# Editing a minibinder against phage anti-repressor protein

Target, phage anti-repressor protein: MENQLMFNFEGESVRTVVKDNQTYFVGNEVAKILGYSNYRNAINNHAEDEDKLRTQIRYAGQLRNVTLINESGLYSLIFSSKLE

Starting binder: MKRKLKIAATIALLLFAQFIKDPKKYEKVQKNISKARKKAEKASKKKALKVLKKEIMKIAKKEVKSKKLEKILDKLFDIMEKN

Predicted starting complex, target first:
Amino acid sequence: MENQLMFNFEGESVRTVVKDNQTYFVGNEVAKILGYSNYRNAINNHAEDEDKLRTQIRYAGQLRNVTLINESGLYSLIFSSKLE
Amino acid sequence: MKRKLKIAATIALLLFAQFIKDPKKYEKVQKNISKARKKAEKASKKKALKVLKKEIMKIAKKEVKSKKLEKILDKLFDIMEKN
Repeated sequence: MENQLMFNFEGESVRTVVKDNQTYFVGNEVAKILGYSNYRNAINNHAEDEDKLRTQIRYAGQLRNVTLINESGLYSLIFSSKLE
Repeated sequence: MKRKLKIAATIALLLFAQFIKDPKKYEKVQKNISKARKKAEKASKKKALKVLKKEIMKIAKKEVKSKKLEKILDKLFDIMEKN
């Protein structure tokens, strides 16, 4: 069962999920914060397969497909981003 | 520079949240990180990210006292500085 928490800071939000005793971040939400225009491509291009997990989480009563990323995937997205 | 500082502060708070279970402490840390971001915005663009790192590391040492969190935050700022 998913253990998810929503975090909000200064108008940004990221959901975290604990699955199999490991903390994940919702990759699309991280990519949005980092300013990627196409967060699916960002995740596919910059996060390694072992750092991501495709799964479903409950959002507003509906199951939604998401890609979760671990801490390493988070850093890969940050490293590849153009933050100006 | 302001956007980069906001992103770094947001991700730092996300990492702090993994180590804080007390809602009152989380709120305190959140407020202190917001203040750190604002302080860093007043610094020169050359120094801003280093100011933010210094303030965030102070918060981690004072409020959480976790060597694991400190290592994670140090890595975050190393990546942000090279970006």

All structures and binding changes here are computed predictions, not measurements.

## A9N and I33V

Problem: Up, down, or flat: predicted binding after A9N and I33V?

Solution: Down, so the starting design remains the baseline. Binder A9 and I33 both rest against target F9, and a polar or shorter replacement may suit that ring poorly. The edited binder cannot be placed reliably, so its contacts are unknown.

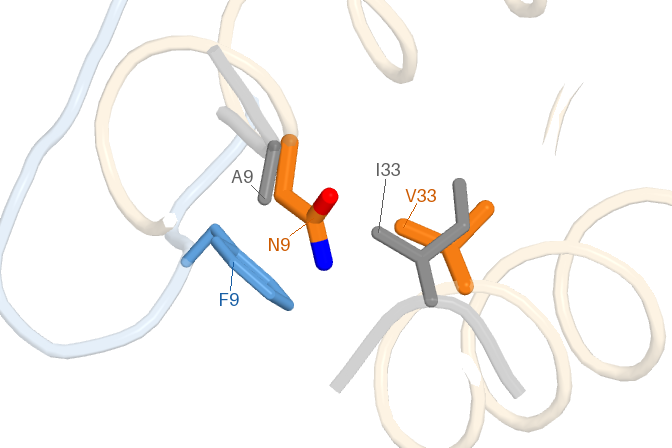
A9N and I33V beside target F9, with old side chains gray, new ones orange and target residues blue. Here and below, any dashes link polar atoms that lie close in one sampled model; the text counts only contacts that most of the models share.

## L14V and M80F

Problem: Do L14V and M80F do anything to predicted binding?

Solution: Yes, they strengthen it, and both join the baseline. In helix 1, valine keeps target F7 and F25 but loses target V14. In helix 4, phenylalanine reaches target I78 as well as L83, perhaps covering more hydrophobic surface. Neither edit is tested alone.

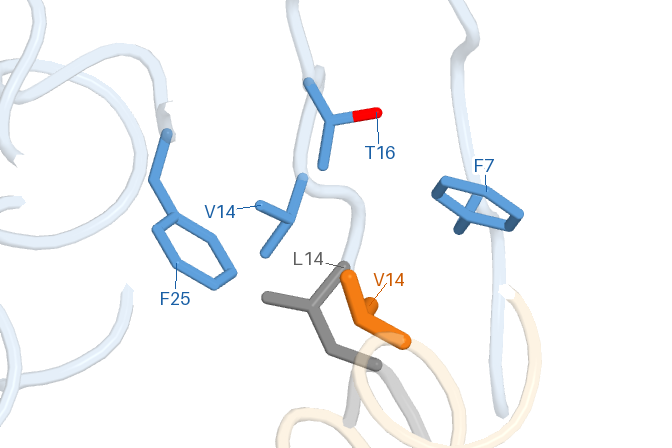
L14V among target F7, V14, T16 and F25.

## I72Y and L76F

Problem: How would you characterise the impact of I72Y and L76F on the modelled bound state?

Solution: It is greatly destabilised, and the baseline stands. Binder Y72 adds a hydrogen bond to target E71, while position 76 switches from target Y75 to I78. Helix 1 loses contacts with target E12, L34 and L74, suggesting that the added bulk unseats it.

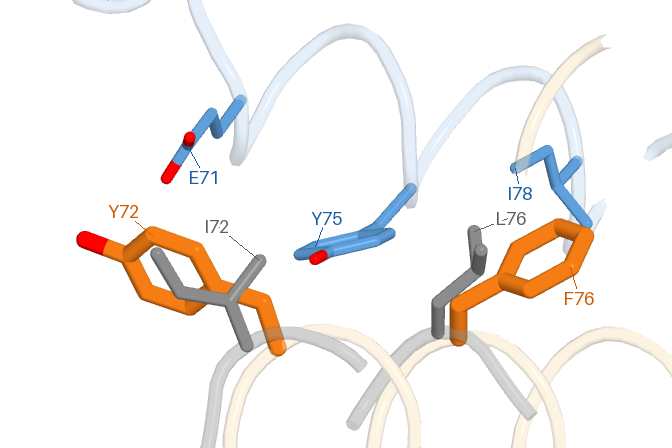
I72Y and L76F near target E71, Y75 and I78.

## I7A and I72Q

Problem: Indicate whether I7A with I72Q raises, lowers, or preserves predicted binding.

Solution: Raises it greatly, and both edits carry forward. Binder A7 keeps target I33 but gives up L34 and L83, which binder F80 and R3 respectively pick up. Binder Q72 adds a hydrogen bond to target E71. Reduced crowding, a better polar match, or both may explain the gain.

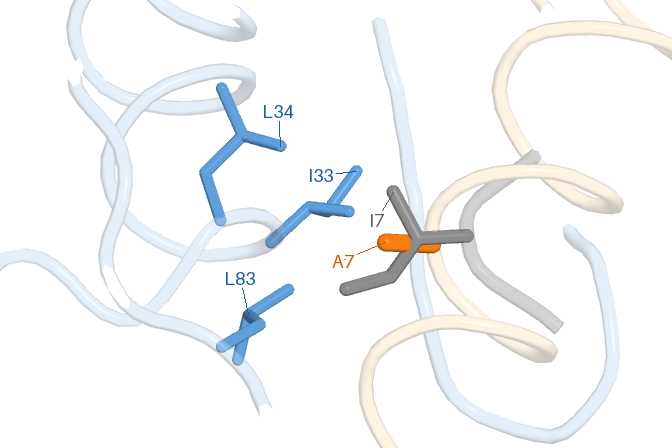
I7A beside target I33, L34 and L83.

## V14W and K38N

Problem: Up, down, or flat: predicted binding after V14W and K38N?

Solution: Sharply down, so neither is kept. Tryptophan reaches target R15, T16 and V30 but leaves F7, and may be too large to sit well here. Binder position 38 loses only a glancing contact with target E10.

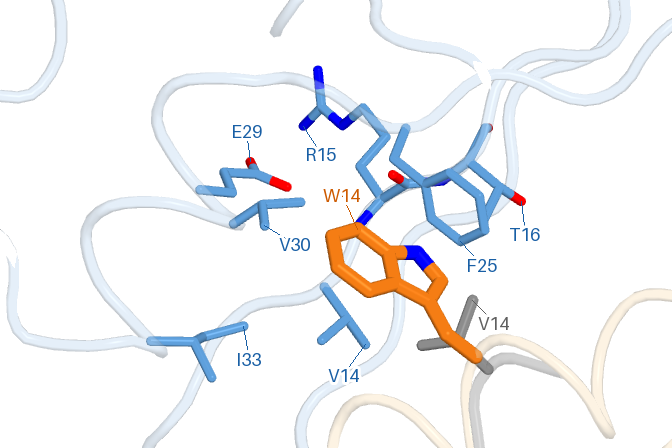
V14W among target V14, R15, T16, F25 and V30.

## K4Y and F80M

Problem: Do K4Y and F80M affect predicted binding at all?

Solution: Yes, they weaken it severely, and the baseline holds. Binder K4 lies against target L83, whereas tyrosine only brushes target S81 and K82. Methionine at 80 retains target I78 but loses L34. Both edits appear to uncover hydrophobic surface.

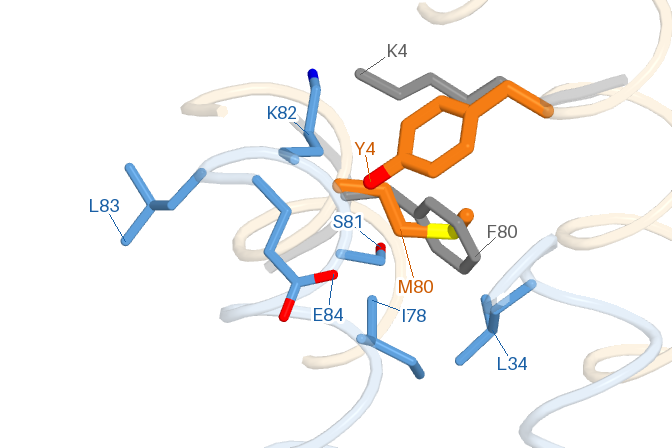
K4Y and F80M near target L34, I78, S81, K82 and L83.

## L15I and R37T

Problem: How would you characterise the modelled bound state after L15I and R37T?

Solution: Its stability is about the same, and neither edit is adopted. Binder position 15 loses a marginal contact with target F25, and position 37 loses its salt bridge to target E10. A new bridge between binder K6 and target E12 may compensate.

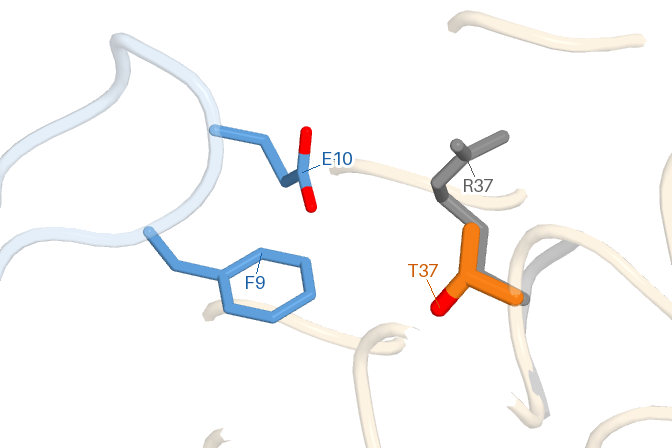
R37T beside target F9 and E10.

## Q30K and I79L

Problem: Indicate whether Q30K with I79L raises, lowers, or preserves predicted binding.

Solution: Raises it, making this design the baseline. Lysine keeps the hydrogen bond to the target's N8 backbone and adds packing against F9. Leucine meets the same target residues as isoleucine (Y75, I78 and F79), possibly with a better fit. Binder I11 also gains target L34.

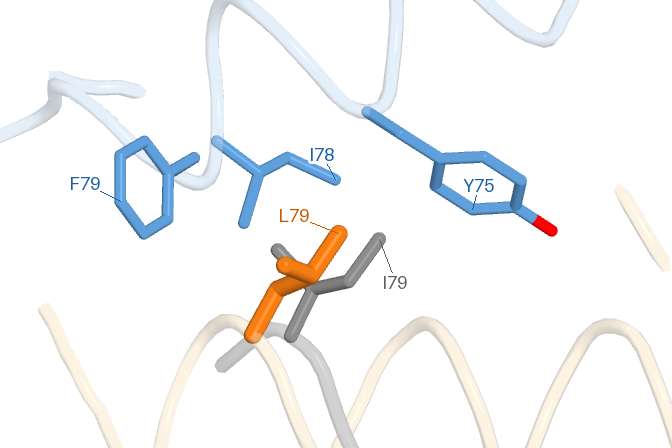
I79L against target Y75, I78 and F79.

## A7M and R37N

Problem: Up, down, or flat: predicted binding after A7M and R37N?

Solution: Far down, so both are dropped. Methionine reaches target L34 while binder F80 loses it, and asparagine forfeits the salt bridge to target E10. Losing that bridge is tolerated in the R37T design, so crowding at binder position 7 is the likelier cause.

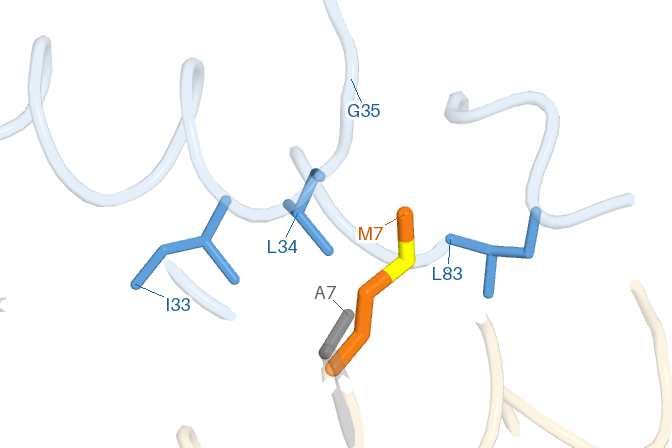
A7M near target I33, L34, G35 and L83.

## M1N and Y26I

Problem: Do M1N and Y26I do anything to predicted binding?

Solution: Yes, they weaken it greatly, and the baseline stays. Binder position 1 keeps its backbone hydrogen bond to target E84. Target F7, however, loses both binder position 26 and binder V14, and leaving this ring less covered plausibly contributes.

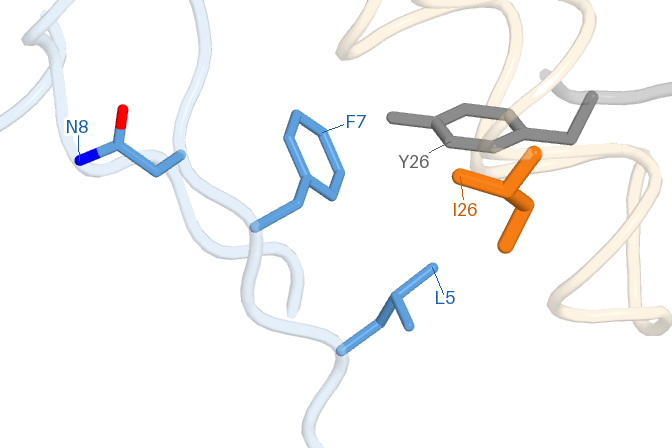
Y26I near target L5, F7 and N8.

## K4R and Q18Y

Problem: How would you characterise the impact of K4R and Q18Y on the modelled bound state?

Solution: It is strongly destabilised, so neither carries forward. Arginine still meets target L83, and tyrosine turns faint contacts into packing against target T16 and T23, with a hydrogen bond to T16. Contacts with target L34, Y75 and F79 are lost elsewhere, but the local changes do not explain the fall.

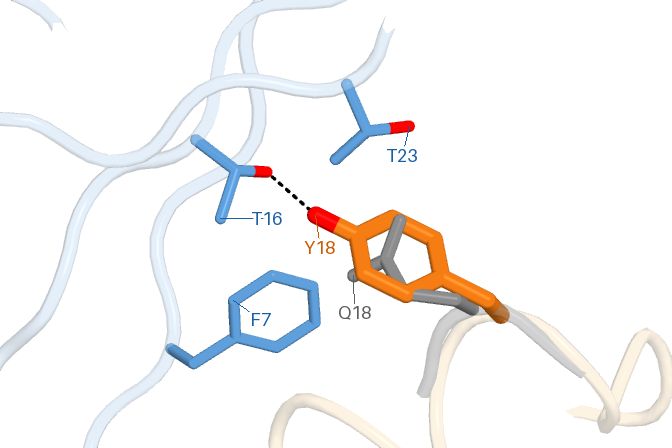
Q18Y beside target F7, T16 and T23.

## A17G and K30Q

Problem: Indicate whether A17G with K30Q raises, lowers, or preserves predicted binding.

Solution: Roughly preserves it, leaving the baseline in place. Glycine only grazes target F7, where alanine packs. Glutamine keeps the bond to target N8 but loses F9. Neither packing contact seems essential.

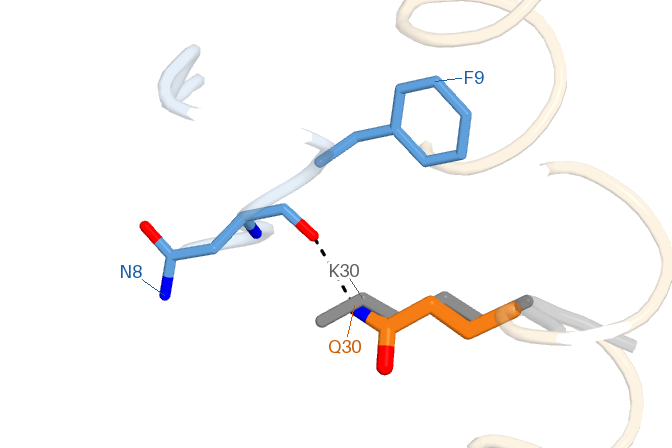
K30Q beside target N8 and F9.

## T10P and K30Q

Problem: Up, down, or flat: predicted binding after T10P and K30Q?

Solution: Steeply down, and both are discarded. Both positions still touch target F9, and proline adds target I33, but binder K6 loses target E10 and E12. Since K30Q is tolerated in the previous design, the likelier cause is proline distorting helix 1, as it lacks a backbone hydrogen-bond donor.

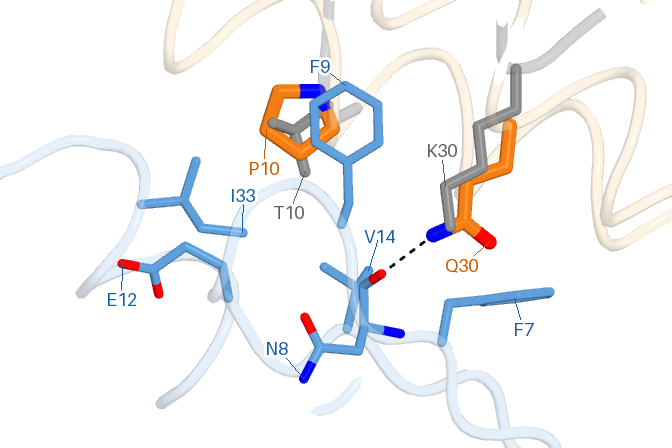
T10P and K30Q near target N8, F9, E12 and I33.

## L13F and L79Y

Problem: Do L13F and L79Y affect predicted binding at all?

Solution: Not really, and the baseline stands. The rings keep the leucines' partners: target F9 for binder position 13, and target Y75, I78 and F79 for position 79. Both sites seem to have room for an aromatic side chain, without evident benefit.

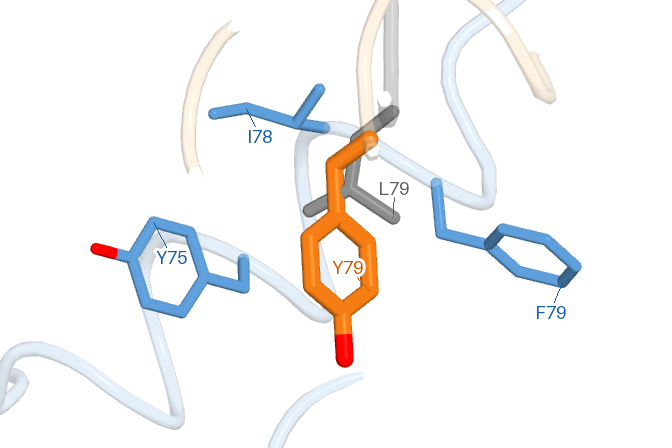
L79Y against target Y75, I78 and F79.

## L15R and Q18R

Problem: How would you characterise the modelled bound state after L15R and Q18R?

Solution: It is destabilised, so neither is kept. Binder position 15, previously peripheral, forms a salt bridge to target E71 and a hydrogen bond to target Y75, while position 18 stays marginal. Binder Q72 loses its hydrogen bond to target E71, perhaps through competition, and packing on target L34 and V14 thins.

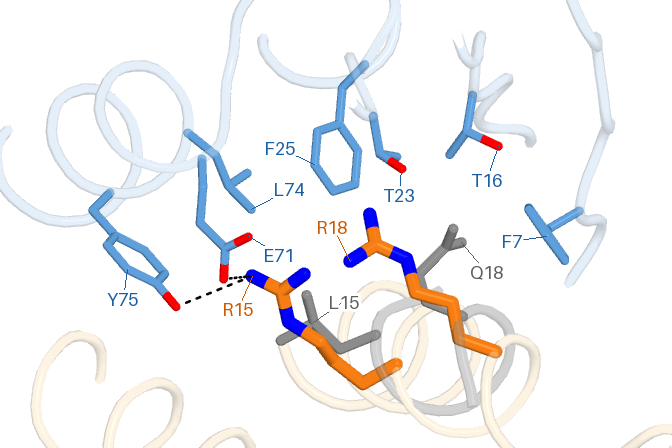
L15R and Q18R near target T23, F25, E71 and Y75.

## Y26L and L79V

Problem: Indicate whether Y26L with L79V raises, lowers, or preserves predicted binding.

Solution: Lowers it, and the baseline holds. Binder L26 still meets target F7, and binder V79 still meets target Y75, I78 and F79. The smaller side chains may fill these sites less well, though the unchanged partners leave the cause uncertain.

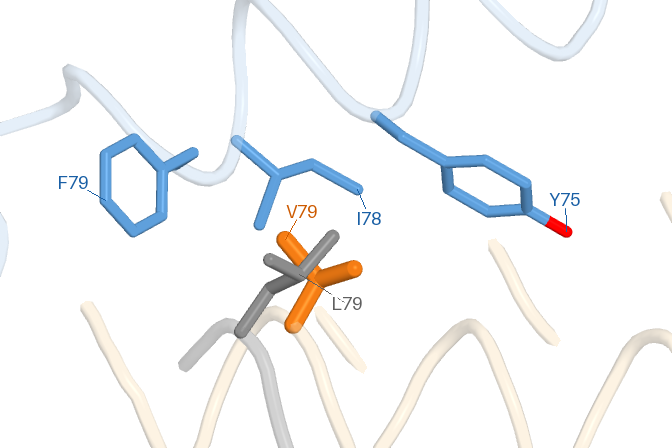
L79V against target Y75, I78 and F79.

## What this target wants

The best design carries I7A, L14V, Q30K, I72Q, I79L and M80F, and is predicted to bind far better than the start: MKRKLKAAATIALVLFAQFIKDPKKYEKVKKNISKARKKAEKASKKKALKVLKKEIMKIAKKEVKSKKLEKQLDKLFDLFEKN

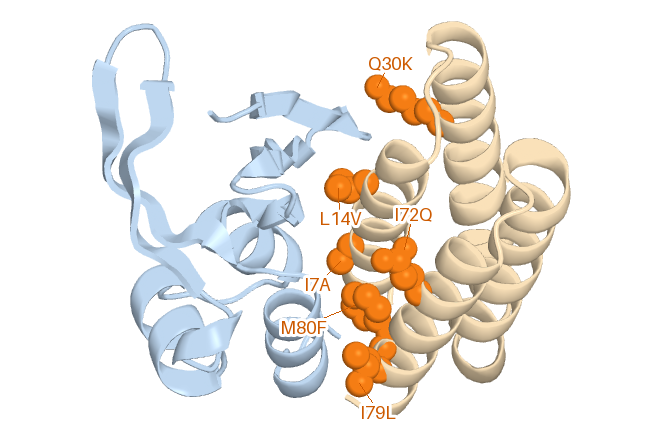
The final complex, with the target pale blue, the binder pale orange and side chains that differ from the start as orange spheres.

The predictions favor covering two hydrophobic regions, although paired edits make each position's preference an inference. On the target's strands, F9 is surrounded by binder A9, T10, L13, K30, I33 and S34, and target F7 by binder V14, A17 and Y26. A compact hydrophobic residue suits binder position 14, and an aromatic one suits 26.

On the target's helices, L34, Y75, I78 and F79 are covered by binder I11, L79 and F80. Here the predictions favor leucine or tyrosine at binder position 79 and phenylalanine at 80, with a small residue at 7 to leave room. At the edges they favor binder Q72 hydrogen-bonding to target E71, and binder K4 lying against target L83.

They disfavor designs with proline at binder position 10, tryptophan at 14, aromatics at both 72 and 76, or asparagine at 9 paired with valine at 33. New polar contacts from binder positions 15 and 18 bring no predicted gain when existing packing is lost alongside them.